# Changing a minibinder against a bacterial FCP1 homology domain-containing protein

The target was a bacterial FCP1 homology domain-containing protein.

Target sequence: MNIYLDIDGVILANDIQEAKHSKEFIKYLTDNHNVYWLTTHCKGDAEYTVNFVSRYFDPETIELLKKIKPTNWDTLKTEAIDFDKPFLWFDDQLFDSEKDELDCRNLLDSWIEIDLSKNVDQLKDLIENFPSKSNG

Starting minibinder: SEEEKEETEEELKEEEKRQKEAKERVDRMAKKIKDPEKLEILLLLADDLFFYYPVVLAQIAKLPYSSPLKEEVVRQYRKRIERIEKQIEALQ

Predicted structure:
């Protein structure tokens, strides 16, 4: 399954702090799925993205992060999504226009909202009960 | 139109002014902070803050003046900037 992964609010809490369970979550995703960066911090260059996050993670996690593929998008993250394949999108907040693009395709359920302020253990819960969404 | 280009240039000038003023505030604060842990946090937040200002400037320059999409995108990135600035202010 294609996984689109944000950084801020998903694997980093409060913009500058490794999220709880992030290493296990990143390992689960990269071991089992086809993972892409979908983040303002990645505009076609995954090496830049890994260098940006490397200050927050240990060396083992950084090696996992190197497996994540880049995306290139400009204004809306939905520009980079392959809508012809099943996907999940892990993000704490979407723009209204991004929600509308998913909703008009009946794919709003493909967005998995992350809110670590409400559930600090959410990434672990997702590993244990991973969403099995069919997009079609 | 030339009117839209002039208005876009004014938007860019205003945003560039906000960026300059933010940099001056961060620089003054960095000189005053003595706690090495707080200084490290300030520098990480500042890196994030000054990552987003060029993002906003690029969207202002690119998107059509007064379009609903431009207003949404600029507003959303400004919310991110404001959140980071509040975290910086909390370090005082």
């Amino acid at each position: 399954m294609n996984i689109y992964l944000d950084i801020d609010g998903v694997i980093l809490a409060n913009d500058i702090q490794e999220a709880k369970h992030s290493k296990e979550f990143i390992k689960y995703l990269t071991d089992n799925h086809n993972v892409y960066w979908l983040t303002t911090h990645c505009k076609g260059d995954a090496e830049y993205t890994v260098n940006f996050v490397s200050r927050y993670f240990d060396p083992e996690t950084i090696e996992l992060l190197k497996k994540i593929k880049p995306t290139n998008w400009d204004t809306l993250k939905t520009e980079a999504i392959d809508f012809d394949k099943p996907f999940l999108w892990f993000d704490d907040q979407l723009f209204d226009s991004e929600k509308d693009e998913l909703d008009c395709r009946n794919l709003l359920d493909s967005w998995i909202e992350i809110d670590l302020s409400k559930n600090v253990d959410q990434l672990k819960d997702l590993i244990e009960n991973f969403p099995s969404k069919s997009n079609g | 139109s030339e009117e839209e280009k002039e208005e876009t240039e004014e938007e860019l000038k205003e945003e560039e002014k906000r960026q300059k003023e933010a940099k001056e505030r961060v620089d003054r604060m960095a000189k005053k902070i003595k706690d090495p842990e707080k200084l490290e946090i300030l520098l990480l937040l500042a890196d994030d803050l000054f990552f987003y200002y060029p993002v906003v400037l690029a969207q202002i320059a690119k998107l059509p003046y007064s379009s609903p999409l431009k207003e949404e995108v600029v507003r959303q990135y400004r919310k991110r900037i404001e959140r980071i600035e509040k975290q910086i202010e909390a370090l005082q």

All structures and binding effects described here were predicted by computer, and none was measured in a laboratory.

Round 1. The change V73→I, in the binder's third helix, made predicted binding much weaker than that of the starting design, which served as the first baseline. V73 had rested against the target's F95, while the isoleucine variant could not be placed reliably on the target. Isoleucine is only one carbon larger, so this spot may have had little room to spare.

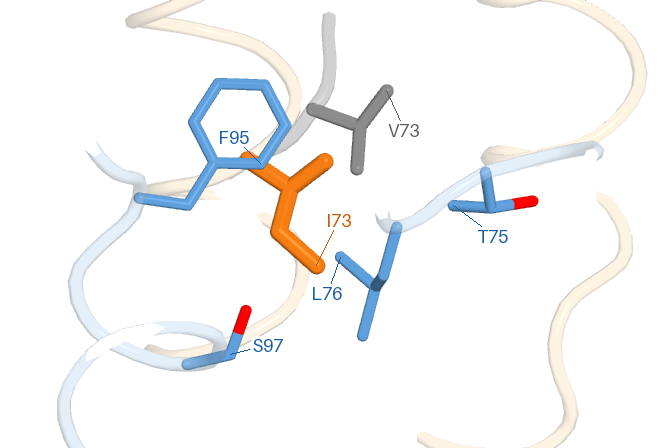
V73→I near the target's T75, L76, F95 and S97, with the old side chain in gray, the new one in orange and target residues in blue. Dashes in these pictures mark polar contacts in a single prediction; a bond that most other predictions lack is treated as absent in the text.

Round 2. With E72→M next door, predicted binding was far weaker. The glutamate had hydrogen-bonded to the backbone of the target's D96 and S97 and to the S97 side chain. Methionine cannot reproduce that network, and no dependable complex emerged. Those bonds were probably worth more than the cost of sitting near the like-charged D96.

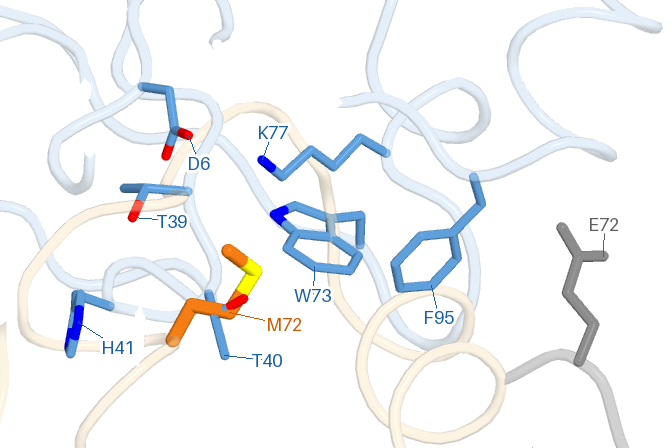
E72→M, with the variant overlaid on the earlier design's pose, near target residues including T40, H41, W73 and F95.

Round 3. L44→E, in the binder's second helix, also left predicted binding much weaker. The leucine had lain against the target's I16, but the glutamate leaned on its R55 instead. Elsewhere, the binder's L45 lost I16 and its D47 lost a salt bridge to R55. Despite some new contacts, putting a charge beside a hydrophobic patch seems to have unsettled the fit.

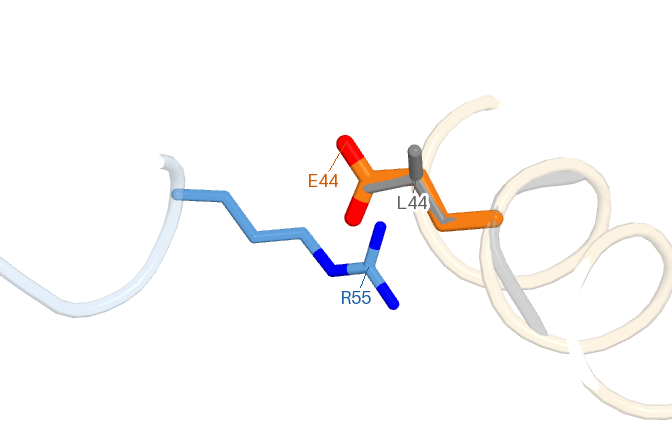
L44→E beside the target's R55, with the old binder overlaid on the new pose.

Round 4. Predicted binding was far weaker after L69→Y in the third helix. L69 had nestled against the target's T75 and L76, and with tyrosine the binder's position became uncertain. A long, rigid ring with a polar tip may have been a poor match for a surface that suited leucine.

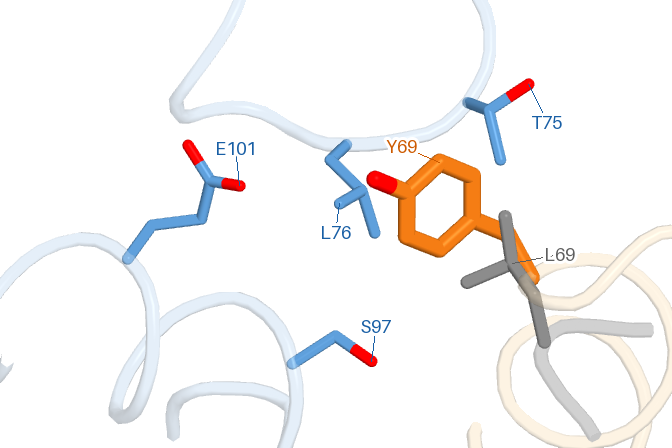
L69→Y near the target's T75, L76, S97 and E101.

Round 5. R83→K, further along the third helix, left predicted binding about the same. The arginine's salt bridge to the target's D15 disappeared, and lysine found no lasting partner. The binder's Q87 also moved its hydrogen bond from D15 to the backbone of the target's N14. The bridge appeared dispensable, perhaps because the binder's R80 also paired with D15. The baseline kept arginine.

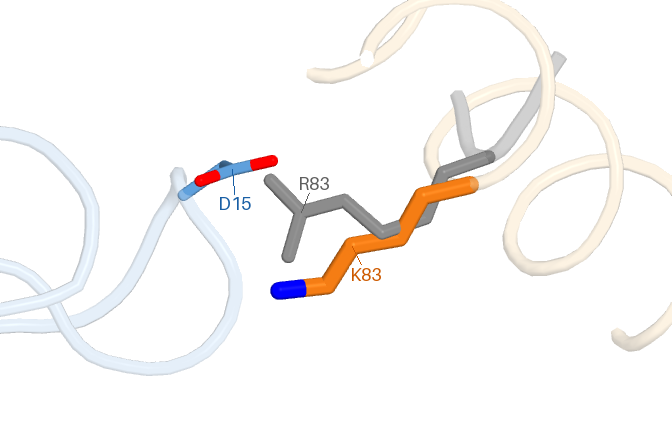
R83→K beside the target's D15.

Round 6. K62→F, at the end of the second helix, gave much weaker predicted binding. Lysine had formed a salt bridge with the target's D74 and a hydrogen bond with its T75. Phenylalanine can make neither and had no consistent contact. The binder's V55 and Q87 also lost hold of the target's T40 and D15, respectively, so the effect may have reached beyond the changed residue.

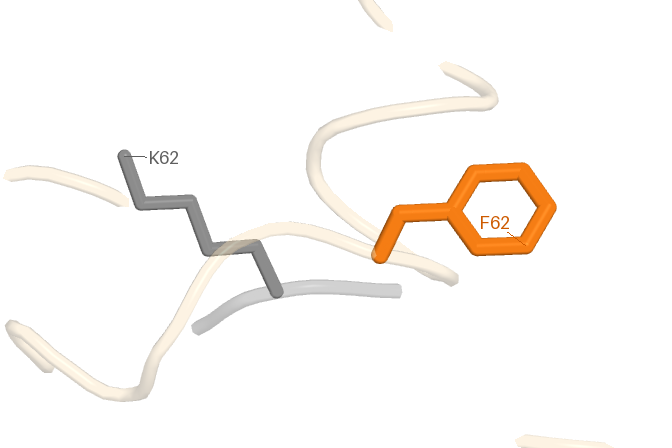
K62→F, with the old binder overlaid on the new pose and no target residue near enough to draw.

Round 7. Predicted binding hardly moved with L45→Y in the second helix, and the change was not kept. Like leucine, tyrosine lay against the target's I16. It added a hydrogen bond to the backbone of the target's N14, while the binder's Q87 lost its bond to D15. The position had room for a ring, and the gain and loss may have cancelled.

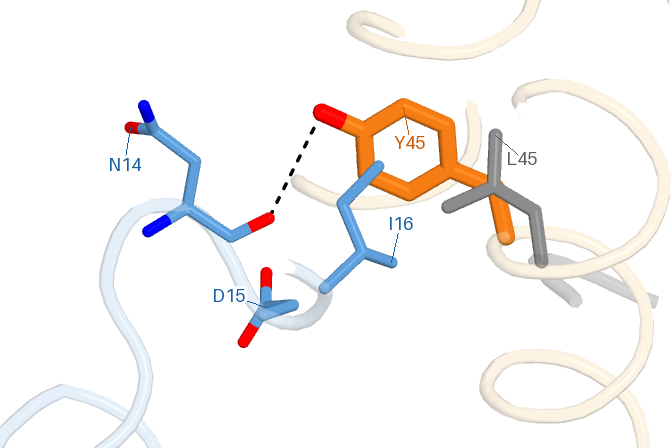
L45→Y near the target's N14, D15 and I16.

Round 8. F51→Y, in the middle of the second helix, made predicted binding weaker. Tyrosine preserved phenylalanine's packing against the target's T40 and H41, reached its Y48 and hydrogen-bonded to the T40 backbone. The binder's Y52 and Y77 also gained contacts with T40, although V55 lost its own. These additions do not explain the decline, though the longer side chain may have been awkward to accommodate.

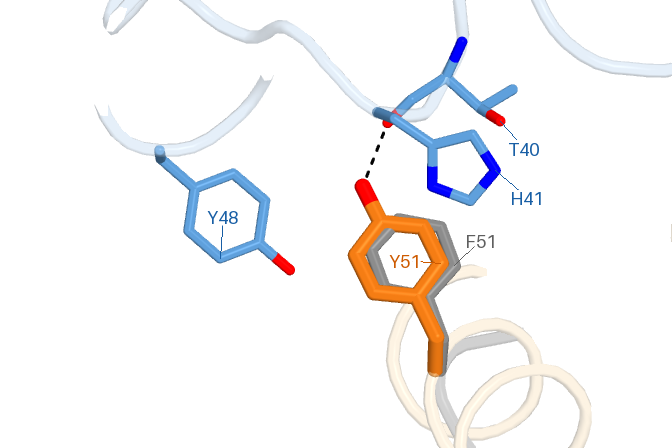
F51→Y near the target's T40, H41 and Y48.

Round 9. Q76→N, in the third helix, made predicted binding stronger and became the new baseline. Both amides rested on the target's F95, and the only new contact was a distant one, between the binder's I41 and the target's I16. The shorter side chain may have let the binder settle more comfortably, but the contacts leave the cause unclear.

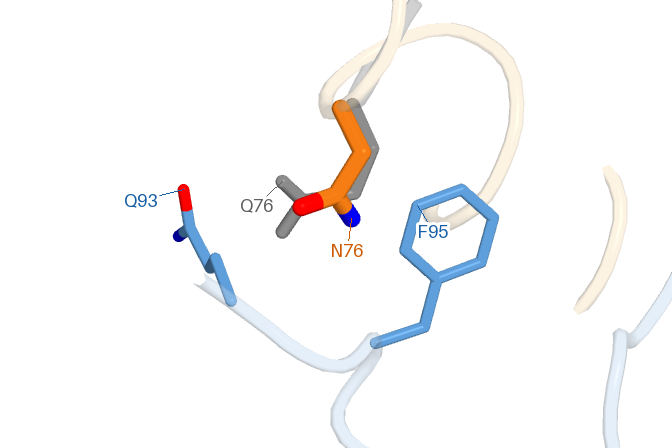
Q76→N near the target's Q93 and F95.

Round 10. Adding F51→H gave stronger predicted binding, and the baseline now carried Q76→N + F51→H. Histidine still packed against the target's T40 and H41 and added a hydrogen bond to T40. The binder's D48 and Q59 gained contacts with the target's D15 and T75, respectively, while I41, V55 and L69 each lost some packing. Tyrosine had also hydrogen-bonded here, so histidine's advantage may have been in offering a polar group on a smaller ring.

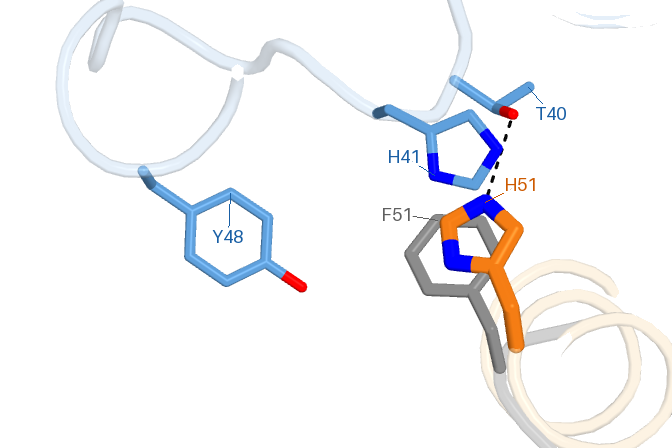
F51→H near the target's T40, H41 and Y48.

Round 11. I41→G, earlier in the second helix, left predicted binding far weaker than the baseline's. The isoleucine had only grazed the target's I16, yet the glycine variant had no reliable placement. So slight a contact hardly accounts for this. Glycine is flexible and tends to destabilize helices, so the cost may have fallen on the binder's own structure.

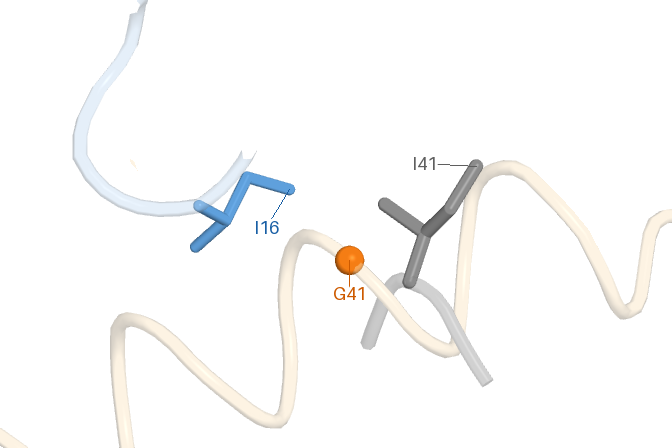
I41→G beside the target's I16, with the variant overlaid on the earlier design's pose.

Round 12. At the same position, I41→L left predicted binding essentially unchanged. Leucine brushed the target's I16 just as lightly. Together with the glycine result, this suggested that a substantial side chain able to support the helix mattered more than its exact shape. Isoleucine stayed in the baseline.

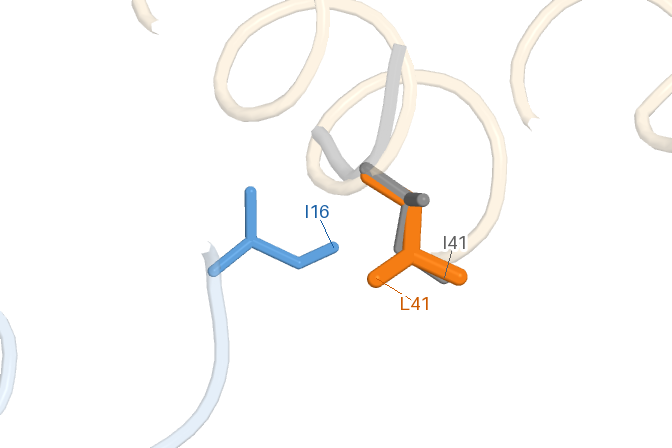
I41→L beside the target's I16.

Round 13. Much weaker predicted binding followed L63→Q, in the binder loop after the second helix. Leucine had pressed against the target's T75, and with glutamine the complex could not be modelled with confidence. The polar amide probably made a poor substitute for hydrophobic packing, whether against the target or within the binder's own turn.

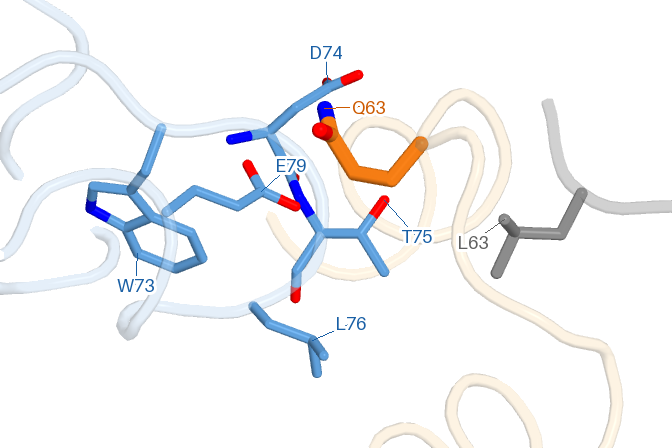
L63→Q near the target's W73, D74, T75, L76 and E79, with the variant overlaid on the earlier design's pose.

Round 14. K62→Y made no real difference to predicted binding and was not carried forward. Lysine's packing and salt bridge with the target's D74 vanished without replacement, while the binder's L69 regained contact with the target's T75. Phenylalanine had lost the same bridge, so that loss alone is unlikely to explain round 6. Tyrosine's hydroxyl may have suited these polar surroundings better, but the two changes were also made on different baselines.

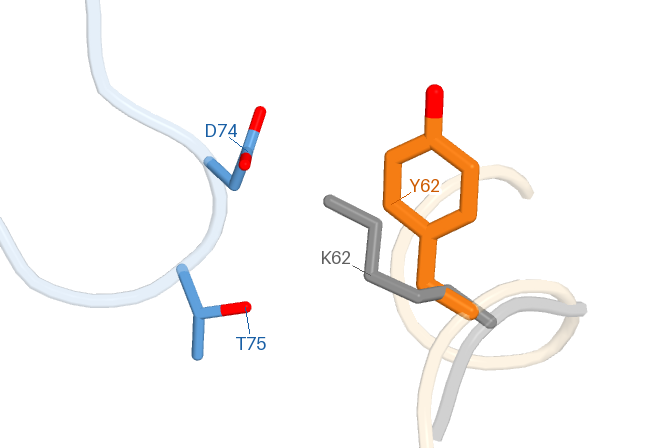
K62→Y near the target's D74 and T75.

Round 15. With V73→W in the third helix, predicted binding was much weaker. Tryptophan kept valine's contact with the target's F95, and it also packed against T75 and hydrogen-bonded to its backbone. However, the binder's Q59 and L63 both lost their contacts with T75. The bulky ring seems to have displaced its neighbors, which fits the tight space inferred from isoleucine.

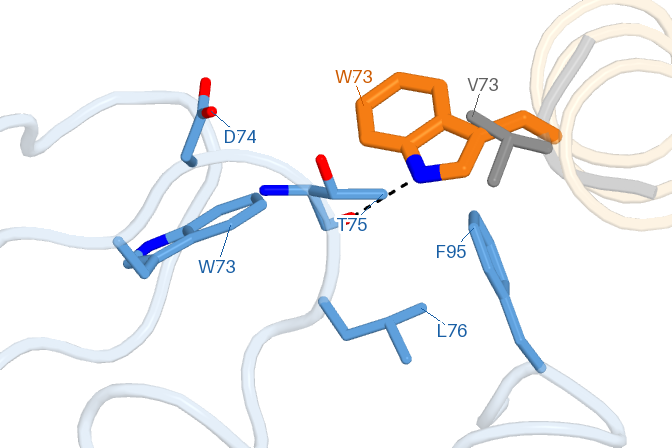
V73→W near the target's W73, D74, T75, L76 and F95.

Round 16. D48→Q, in the second helix, made predicted binding stronger and was kept. The aspartate had sat close to the target's D8 and D15, placing negative charges together. Neutral glutamine hydrogen-bonded to the target's D8, H41 and D15 backbone, and packed against its Y56. The binder's L44 gained contacts with the target's R55 and Y56, and D47 added packing against R55. Replacing repulsion with hydrogen bonds probably helped this stretch of helix sit more snugly.

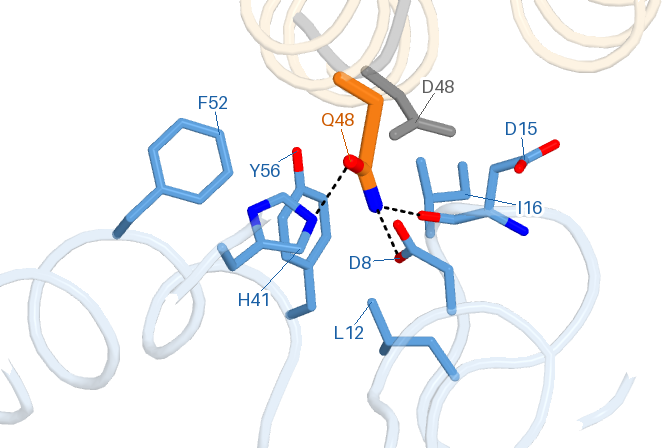
D48→Q among the target's D8, L12, D15, I16, H41, F52 and Y56.

The best design overall combined Q76→N + F51→H + D48→Q. Its predicted binding was much stronger than that of the starting design, and its interface was modelled with confidence.

Final minibinder: SEEEKEETEEELKEEEKRQKEAKERVDRMAKKIKDPEKLEILLLLADQLFHYYPVVLAQIAKLPYSSPLKEEVVRNYRKRIERIEKQIEALQ

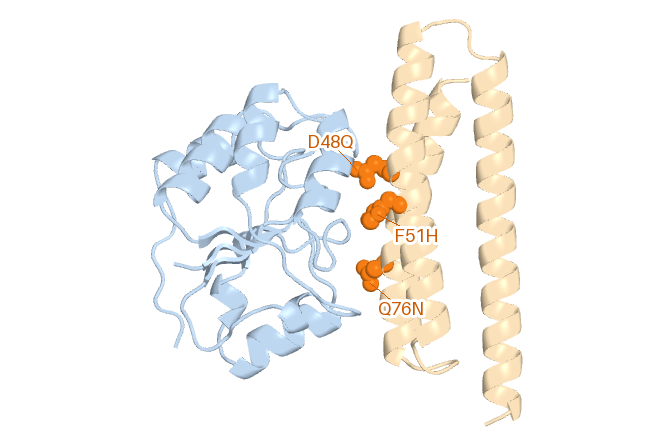
The whole final complex, with the target in pale blue, the binder in pale orange and the side chains that differ from the start as orange spheres.

Against this target, the predictions favored a binder whose second helix met the polar surface around the target's D8, D15, T40 and H41 with hydrogen bonds. That meant a neutral amide at binder position 48 and a compact polar ring at 51. Beside them, hydrophobic L44 and either leucine or tyrosine at 45 covered the target's I16. The binder's Y52 bonded to D8, D47 paired with R55, Q59 bonded to D74 and T75, and R80 paired with D15, though these four binder positions were never varied.

Around the target's T75, L76 and F95, the predictions favored modest hydrophobic side chains: leucine at binder positions 63 and 69 and valine at 73. They also favored a short amide at 76 and a glutamate at 72 to hydrogen-bond with the target's D96 and S97. The salt bridges from the binder's K62 and R83 could each be given up, although the replacement appeared to matter at 62.

The predictions argued against negative charge at binder positions 44 and 48, glycine at 41, extra bulk at 51, 69 or 73, phenylalanine at 62, a polar side chain at 63 and the loss of hydrogen bonding at 72. Adding contacts was not enough by itself, and the favored side chains were those that seemed to suit the local chemistry without crowding their neighbors.